# A nanobody on the Leu41–Ser45 loop and Leu95 tail of an HhH-GPD domain protein

The target is an HhH-GPD domain-containing protein from a Hydrogenothermaceae bacterium, and the binder is a nanobody (VHH).

Target sequence: MEDLVSLPGVGRKTASVVLGNYFNIPSIAVDTHVNRVSRRLGLTSEEKTDKIEFELMKIIPKDEWIFFSNSLILHGRYICKSKKPDCLNCDFNKLCPSKNLYL

Starting nanobody sequence: QVQLQESGGGLVQPGGSLRLSCAASGLTIIGYHMGWFRQAPGKEREFVAMIYLSGSITDYADSVKGRFTISRDNGKNTVYLQMDSLKPEDTAVYYCAAYNIIKHLLGGRGPEYSWGQGTQVTVSS

The two are predicted to dock like this:
Amino acid sequence: MEDLVSLPGVGRKTASVVLGNYFNIPSIAVDTHVNRVSRRLGLTSEEKTDKIEFELMKIIPKDEWIFFSNSLILHGRYICKSKKPDCLNCDFNKLCPSKNLYL
Amino acid sequence: QVQLQESGGGLVQPGGSLRLSCAASGLTIIGYHMGWFRQAPGKEREFVAMIYLSGSITDYADSVKGRFTISRDNGKNTVYLQMDSLKPEDTAVYYCAAYNIIKHLLGGRGPEYSWGQGTQVTVSS
Repeated sequence: MEDLVSLPGVGRKTASVVLGNYFNIPSIAVDTHVNRVSRRLGLTSEEKTDKIEFELMKIIPKDEWIFFSNSLILHGRYICKSKKPDCLNCDFNKLCPSKNLYL
Repeated sequence: QVQLQESGGGLVQPGGSLRLSCAASGLTIIGYHMGWFRQAPGKEREFVAMIYLSGSITDYADSVKGRFTISRDNGKNTVYLQMDSLKPEDTAVYYCAAYNIIKHLLGGRGPEYSWGQGTQVTVSS
């Protein structure tokens, strides 16, 4: 199989579960992007990283935690930026509680 | 699949109050943005209120601010709309809506909303 990574369900999740998790107890990485995006989208009203992590872990399936955090990091880096978020190109803008602050 | 069942509609005089309930089944509402929309005869369905997944952030249409209050009880898997100071202009079918923001963020393009069947609210003297 020349490229297991080209199979989304097989390459990404399987590699993450088998190769990564035995030495890194899985959690949701909450950096500045995840903090900002999760708060702007109304997923949490907490401000402290530890509390945000705990709340998100209750609502995101465990096998999606790494994918979720990476997705929000990229979304926060390129779309939902700290200054001048690109809400016109945001796929979530219709149901984002923060949209009226930046549109 | 999420199934939404509204109740609490009825006939009420202007200035009166009603409390709508939306009981969900199939999944827990803890992972959803929950809302209320309404549709008057001959008009498009319009936004009324939203309570976001976190539970402490709410949003209201300008026409209902200060009169309507949305709340959620995750333990009962139920969303409420308290409607006070009702006006004839509030007459409509009220729909509960659920938006699976988590599934959307995880790469799904599932339905924008899951909808209830609606409950009629009539405000007339």

Residues are numbered sequentially along each chain, not by an antibody scheme. The structures and the binding effects are all computed, none measured, and any of them could be wrong.

## The site and the starting contacts

HhH-GPD proteins are best known as DNA repair glycosylases. The site considered here combines a loop, Gly42 to Ser45, with the helical residues Ile59, Glu64, Phe67, Phe68 and Leu72, and a tail around Leu95 and Pro97. Much of it is greasy, with polar groups at the edges and exposed backbone in the loop.

In the starting model, CDR2 of the nanobody lay along the target loop. Leu53 and Ser54 each paired backbone to backbone with Gly42, while Tyr52 and Ile57 rested on Pro97. From CDR1, the His33 side chain hydrogen-bonded to the backbone of Leu41, and Ile30 touched Ile59. CDR3 supplied most of the hydrophobic cover: Tyr99 and Tyr113 on Leu95, Ile101 on Leu43, Ile102 on Ile59 and Ile60, Leu105 on Leu41, Leu43 and Phe92, and Leu106 on Glu64, Phe67 and Phe68. This was the first baseline.

## CDR3 on the helices, CDR2 on the Gly42 loop

When Ile102Pro/Leu106Phe was introduced into the baseline, binding to the target was predicted to be greatly weakened. Both residues sit in CDR3, where Ile102 covered Ile59 and Ile60 and Leu106 covered Glu64, Phe67 and Phe68. Neither replacement could be placed reliably in the model, so its new contacts are unknown. Proline's rigidity may have disturbed the loop, but the two substitutions cannot be separated. The starting design remained the baseline.

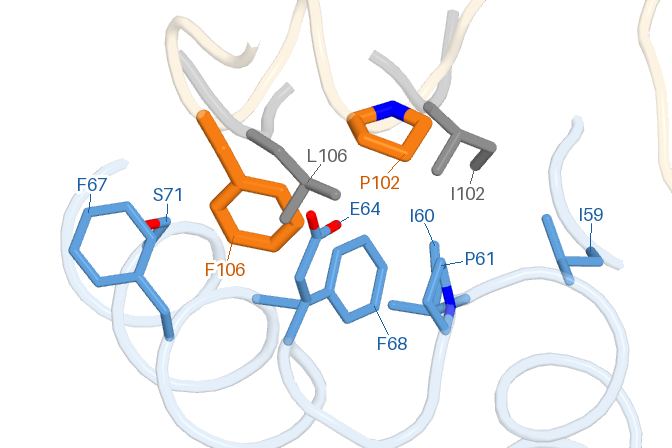
Close-up of Ile102Pro/Leu106Phe near target residues Ile59, Ile60, Glu64, Phe67 and Phe68, with the old side chains gray, the new ones orange and the target's residues blue. In every panel, a dashed line is a polar contact in that particular model; some don't hold up in repeat predictions, and the text doesn't count them.

Leu53Pro, applied to this binder, was expected to yield a looser binder of the target. Leu53, in CDR2, had paired through its backbone with Gly42 while its side chain packed against Leu43 and Ile59. The position of Pro53 was uncertain in the model. Proline lacks a backbone N–H and stiffens the chain, so it probably suits a backbone-pairing position poorly. The baseline was unchanged.

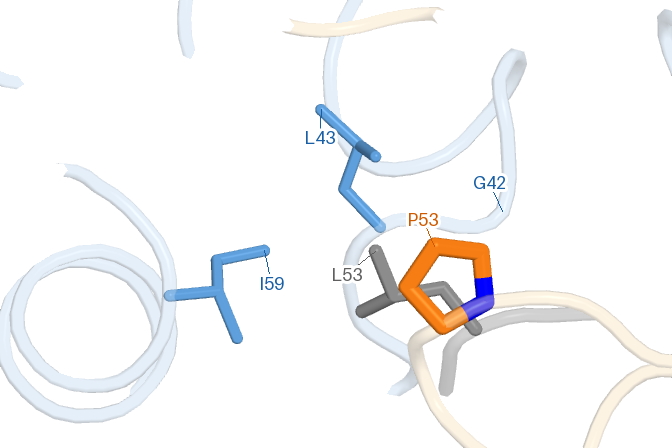
Close-up of Leu53Pro near target residues Gly42, Leu43 and Ile59.

In this binder, His104Gln was predicted to leave binding about as it was. His104, in CDR3, had lain against the ring of Phe92; Gln104 kept only a marginal contact there. Elsewhere, Ser54 gained a hydrogen bond to Ser45, while Leu53 lost its backbone pairing with Gly42 and Leu105 its packing on Leu43. The modest outcome suggests that the histidine ring contributed little at this stage. With no gain to keep, histidine stayed.

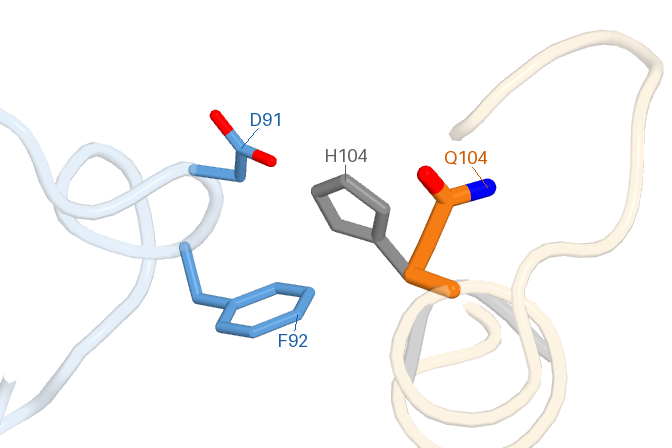
Close-up of His104Gln near target residues Asp91 and Phe92.

When Ser54Leu was introduced into the baseline, binding to the target was predicted to be weakened. Ser54, in CDR2, had joined Leu53 in pairing with the Gly42 backbone, and it also touched Thr44. The model gave no dependable position for Leu54. The likeliest problem is bulk, since leucine is much larger than serine and this position lies close against the target loop. Ser54 was retained.

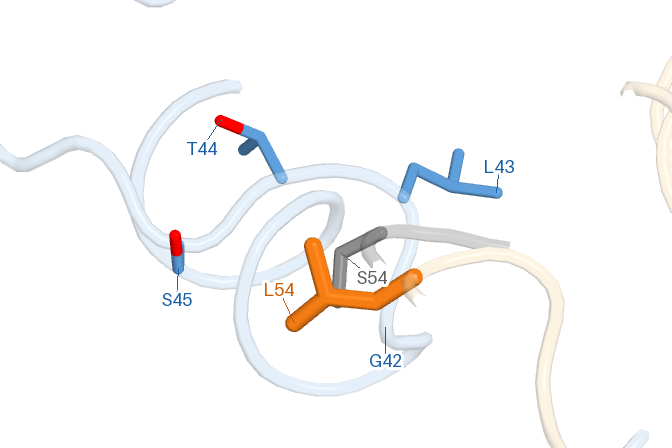
Close-up of Ser54Leu near target residues Gly42, Leu43, Thr44 and Ser45.

Tyr52Phe, applied to this binder, was predicted to yield a looser binder of the target. Tyr52, also in CDR2, had packed on Pro97. Phenylalanine keeps the ring and drops only the hydroxyl, which points to that group as the thing missed. However, the baseline model showed no hydrogen bond from it, and Phe52 was not placed with confidence, so the contacts do not settle the matter. Tyr52 stayed.

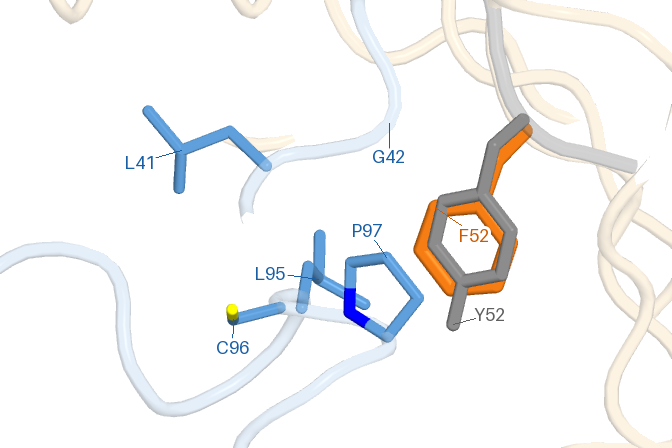
Close-up of Tyr52Phe near target residues Leu41, Gly42, Leu95, Cys96 and Pro97.

## Position 33 between Leu41 and Leu95

In this binder, His33Tyr was predicted to boost binding strongly. His33, in CDR1, had hydrogen-bonded through its side chain to the backbone of Leu41. Tyr33 kept that bond and added packing on Leu95, which plausibly explains much of the gain, as tyrosine's larger ring offers more hydrophobic surface. Around it, Tyr52 gained a hydrogen bond to the backbone of Leu95, Ser54 one to Ser45, and Ile101 a contact with Phe92; Leu53 let go of Ile59. This mutant became the new baseline.

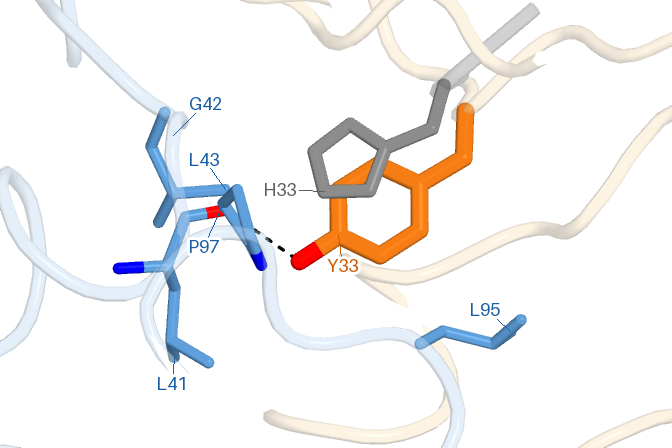
Close-up of His33Tyr near target residues Leu41, Gly42, Leu43, Leu95 and Pro97.

When Leu53Trp/Ile101Thr was introduced into the Tyr33 baseline, binding to the target was predicted to be greatly weakened. Leu53 in CDR2 and Ile101 in CDR3 had both packed on the target's Leu43, with Ile101 also reaching Phe92. Neither new side chain had a trustworthy position. Tryptophan is much bulkier than leucine, and threonine more polar than isoleucine; either change could have hurt, and the pair does not show which did. The baseline held.

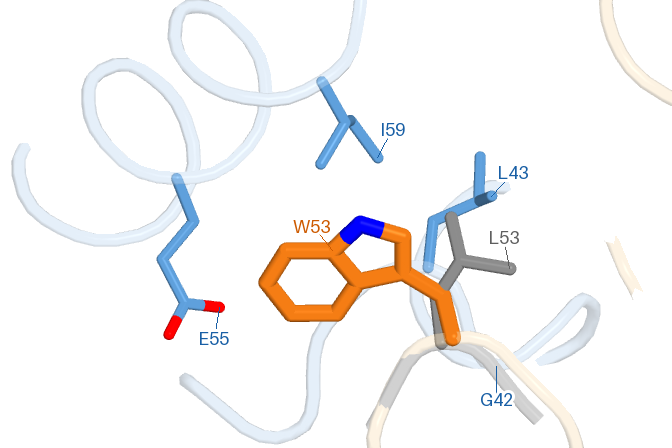
Close-up of Leu53Trp near target residues Gly42, Leu43, Glu55 and Ile59.

Tyr99Leu/Ile102Leu, applied to this binder, was expected to yield a much looser binder of the target. In CDR3, Tyr99 had packed on Leu95 and Ile102 on Ile60. Both replacements are hydrophobic, yet neither was placed clearly. The loss of the aromatic ring at 99 is one possible cause, though the change of shape at 102 could equally have contributed. Both original residues were kept.

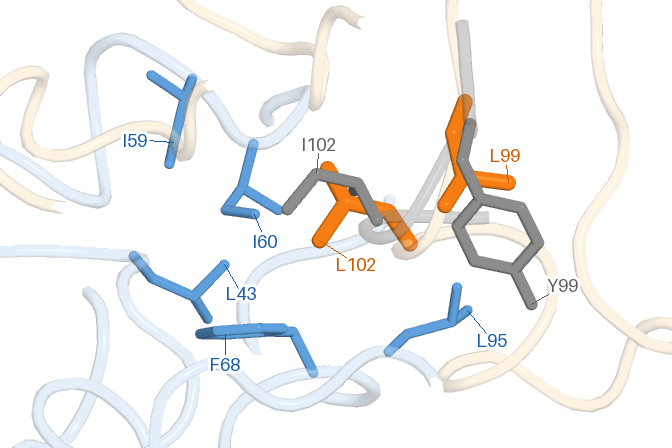
Close-up of Tyr99Leu/Ile102Leu near target residues Leu43, Ile59, Ile60, Phe68 and Leu95.

In this binder, Tyr33Phe/Ser54His was predicted to reduce binding severely. Phe33 still packed on Leu95 and added Leu43, but the hydrogen bond to the Leu41 backbone was gone. His54 kept its contact with Thr44 and its hydrogen bond to Ser45, yet lost the backbone pairing with Gly42. Tyr113 also came away from Leu95. The loss of two hydrogen bonds to the Leu41–Gly42 stretch fits the result, without dividing the blame. The baseline was not replaced.

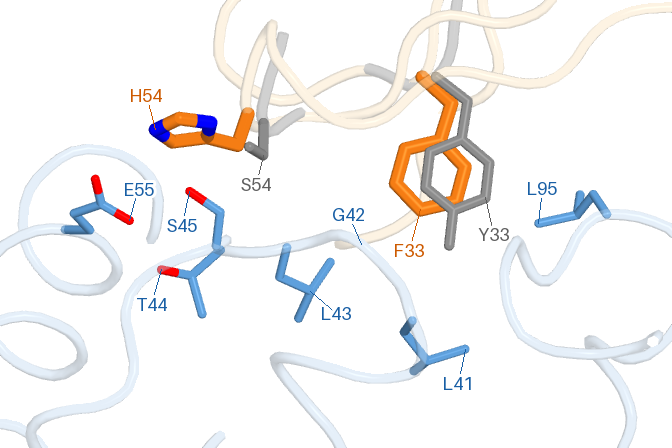
Close-up of Tyr33Phe/Ser54His near target residues Leu41, Gly42, Thr44, Ser45 and Leu95.

When Tyr33Phe alone was introduced into the same baseline, binding to the target was predicted to be weakened. Phe33 again packed on Leu43 and Leu95 without the hydrogen bond to Leu41, and Tyr113 again lost Leu95. New contacts from Ser56 and Ile57 to Ser45, and from Ile57 to Gly42, did not make up the difference. The missing hydroxyl is the natural explanation. Because the drop was smaller than for the pair, His54 probably carried a cost of its own. Tyr33 stayed.

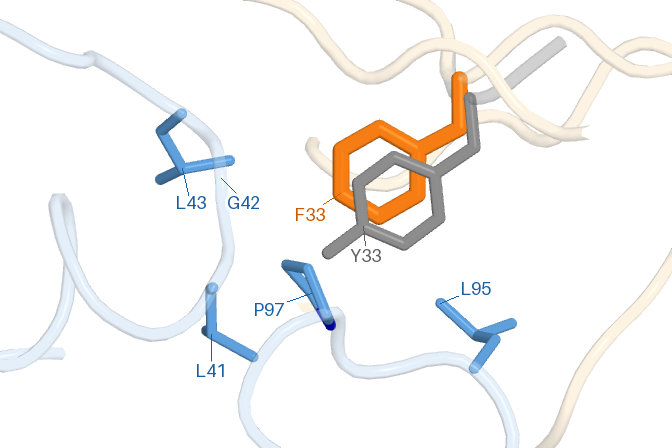
Close-up of Tyr33Phe near target residues Leu41, Gly42, Leu43, Leu95 and Pro97.

## CDR3 against Leu43, Phe92 and Leu95

Ile101Val/Gly108Val, applied to this binder, was predicted to yield a looser binder of the target. Val101 held on to Leu43 but no longer reached Phe92, as might be expected of a shorter side chain. Gly108, elsewhere in CDR3, had no lasting contact with the target before or after. Leu105 picked up Phe68, without rescuing the mutant. The lost Phe92 contact is a reasonable suspect, but an effect of Val108 on the loop cannot be excluded. Neither substitution was carried forward.

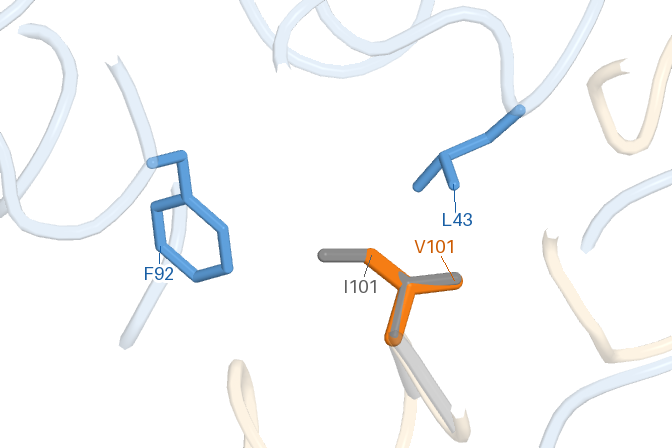
Close-up of Ile101Val near target residues Leu43 and Phe92.

In this binder, Tyr99Phe/Gly107Asn was predicted to reduce binding severely. Phe99 still packed on Leu95, so the visible contact at that position survived. Gly107, also in CDR3, had only grazed Phe67, and Asn107 made no stable contact. These small changes do not account for so large a drop, and the pair leaves its source open. The baseline stood.

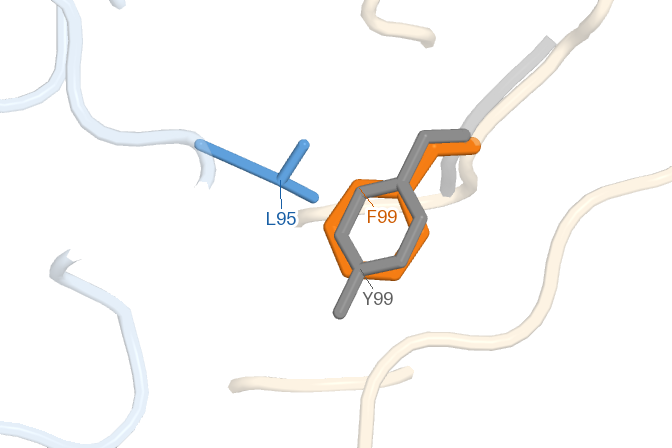
Close-up of Tyr99Phe near target residue Leu95.

## CDR1 and CDR2 around Ile59, Thr44 and Leu95

When Ile30Ser/Ser54Ala was introduced into the baseline, binding to the target was predicted to be improved. Ser30, in CDR1, had only a faint contact with Ile59, where Ile30 had packed. Ala54 kept the backbone pairing with Gly42 and touched both Thr44 and Ser45, giving up the side-chain hydrogen bond to Ser45. Alanine's small size suits this close position, but nothing shows which substitution brought the gain. Both were carried into the new baseline.

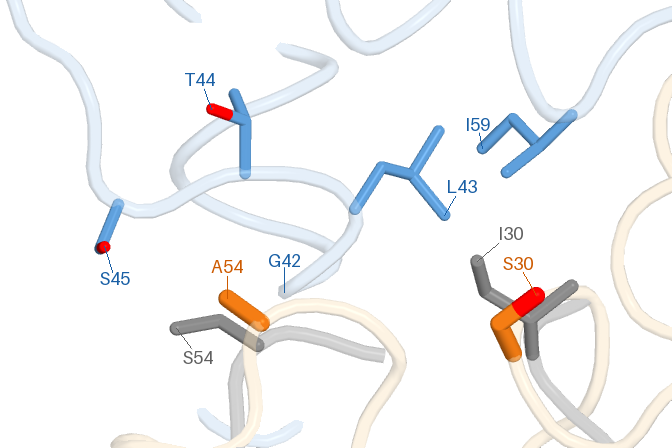
Close-up of Ile30Ser/Ser54Ala near target residues Gly42, Thr44, Ser45 and Ile59.

Tyr33Arg/Tyr113Gln, applied to this binder, was expected to yield a much looser binder of the target. Arg33 lost the hydrogen bond to the Leu41 backbone and only skimmed Leu95, while Gln113 left Leu95 altogether. Ile101 and His104 shifted onto Leu95, but gave up Phe92 and Asp91 respectively. Replacing two aromatic rings with a charged and a polar side chain beside a leucine is a likely cause, with the shares unknown. Both tyrosines remained.

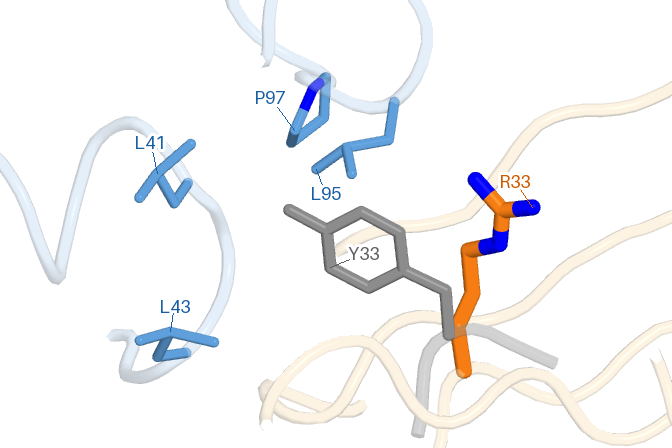
Close-up of Tyr33Arg near target residues Leu41, Leu43, Leu95 and Pro97.

## Leu106, position 33 and Leu105

In this binder, Leu106Gly was predicted to reduce binding. Leu106, in CDR3, had covered Glu64, Phe67 and Phe68; Gly106 did no more than brush Phe67 and Ser71. Leu105 gained Phe68, while His104 lost Asp91. Removing the entire side chain from a hydrophobic patch is a sufficient explanation. Leu106 was kept.

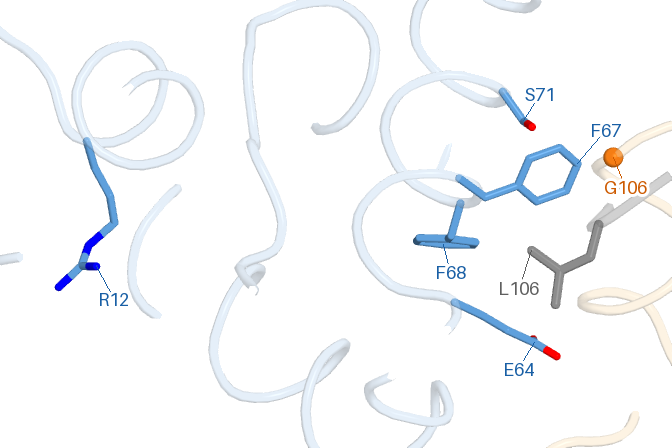
Close-up of Leu106Gly near target residues Glu64, Phe67, Phe68 and Ser71.

When Tyr33Ile was introduced into the baseline, binding to the target was predicted to be greatly weakened. Ile33 made no lasting contact, so both the hydrogen bond to Leu41 and the packing on Leu95 disappeared. The binder's Met50 and Tyr52 moved onto Leu95 without compensating. Isoleucine is hydrophobic but has neither a ring nor a hydroxyl, which probably explains the loss. Tyr33 remained in the baseline.

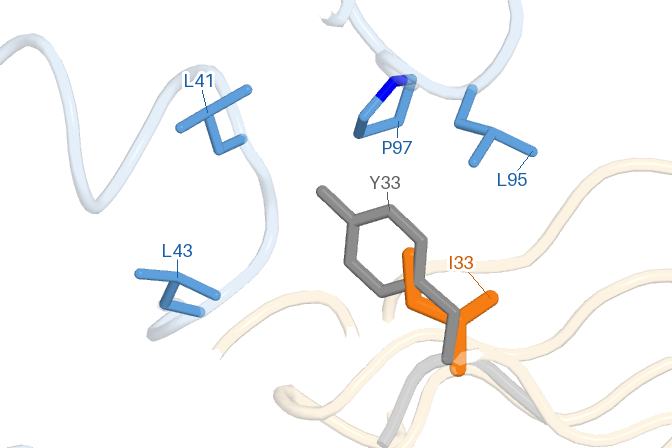
Close-up of Tyr33Ile near target residues Leu41, Leu43, Leu95 and Pro97.

Leu105Ile, applied to this binder, was predicted to yield a tighter binder of the target. Leu105, in CDR3, had packed on Leu41, Leu72 and Phe92. Ile105 kept Leu72 and Phe92 and exchanged Leu41 for Phe68. The two side chains are equal in size and similarly greasy, so the benefit presumably lies in the different branching. The Phe68 contact alone is not a full answer, since Leu105 had also made it in mutants that fell behind. Ile105 entered the new baseline.

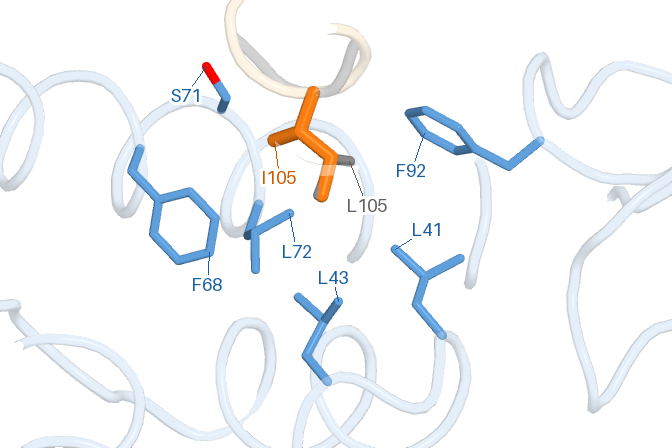
Close-up of Leu105Ile near target residues Leu41, Phe68, Leu72 and Phe92.

## Tyr52 at Pro97, and positions 33 and 106 together

In this binder, Tyr52Glu was predicted to reduce binding severely. Tyr52 had packed on Gly42 and Pro97 and hydrogen-bonded to the backbone of Leu95. Glu52 still touched Gly42 and Pro97 but lost that bond. Tyr33 gained Pro97 and Ile105 gained Leu43, while Ile105 lost Leu72 and Tyr113 lost Leu95. Exchanging an aromatic side chain for a charged one in these hydrophobic surroundings probably did the damage. Tyr52 stayed.

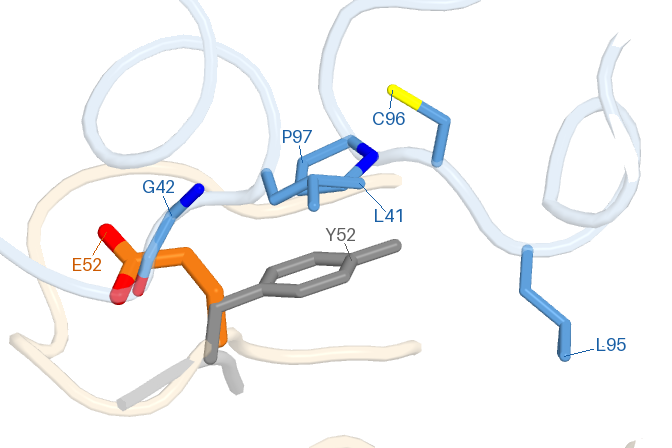
Close-up of Tyr52Glu near target residues Leu41, Gly42, Leu95, Cys96 and Pro97.

When Tyr33Phe/Leu106Ile was introduced into the baseline, binding to the target was predicted to be left essentially unchanged. Phe33 lost the hydrogen bond to the Leu41 backbone but packed on Leu41, Leu43 and Leu95. Ile106 kept Glu64 and Phe68 and released Phe67. Tyr52 gained Leu95, Leu53 gained Ile59 and Ile101 gained Leu41, while Tyr113 lost Leu95. The extra hydrophobic contacts may have offset the missing bond. The pair was not adopted.

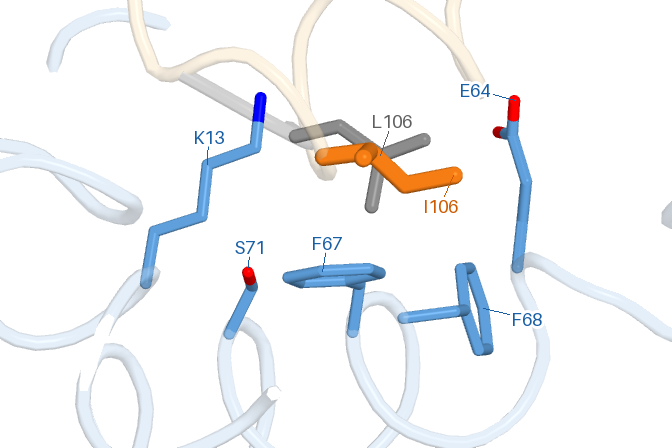
Close-up of Leu106Ile near target residues Glu64, Phe67, Phe68 and Ser71.

## The complete interface

The best design overall was therefore the Leu105Ile mutant, which carries Ile30Ser, His33Tyr, Ser54Ala and Leu105Ile. It was predicted to bind far better than the starting nanobody. Its modelled interface also includes a salt bridge from binder Asp59 to target Lys99, and a hydrogen bond from His104 to Asp91.

Final nanobody sequence: QVQLQESGGGLVQPGGSLRLSCAASGLTISGYYMGWFRQAPGKEREFVAMIYLAGSITDYADSVKGRFTISRDNGKNTVYLQMDSLKPEDTAVYYCAAYNIIKHILGGRGPEYSWGQGTQVTVSS

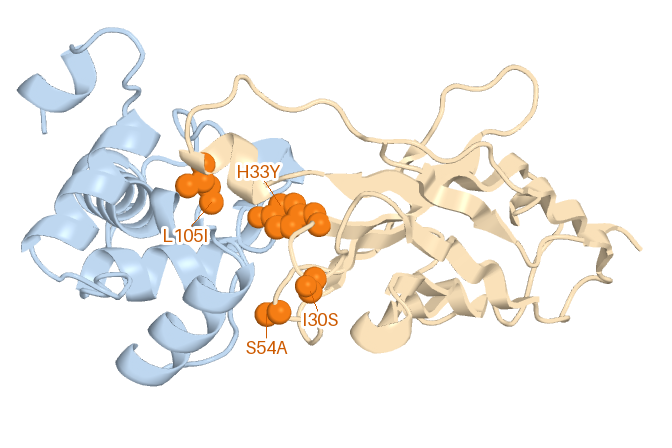
The whole final complex, with the target pale blue, the binder pale orange and the side chains that differ from the start shown as orange spheres.

## What this target wants from a binder

The predictions favor an aromatic side chain with a hydroxyl at position 33, able to pack on Leu95 and hydrogen-bond to the Leu41 backbone. Tyrosine was far better than histidine, and isoleucine far worse than tyrosine. Phenylalanine alone was a loss, although it broke even alongside Leu106Ile in a later baseline, so the hydroxyl's value may depend on its surroundings. Position 52 also favors tyrosine, near Pro97 and Leu95: both phenylalanine and glutamate lost ground.

Along the Gly42–Ser45 loop, the predictions favor leucine at 53 over proline, and a small residue at 54. Serine and alanine both served at 54, while leucine was worse and histidine appeared to add a cost. Bulk and disrupted backbone pairing are the things to avoid here.

In CDR3, hydrophobic side chains carry the contact. Position 106 needs an aliphatic group over Glu64, Phe67 and Phe68, since glycine was worse; isoleucine may be tolerated, though it was seen only with Tyr33Phe. At 105, isoleucine was favored over leucine. Tyr99, Ile101 and Ile102 are best left alone, with the caution that each was changed only together with another residue. Position 104 looked tolerant of glutamine, but that was tested only in the starting design, before the hydrogen bond to Asp91 appeared.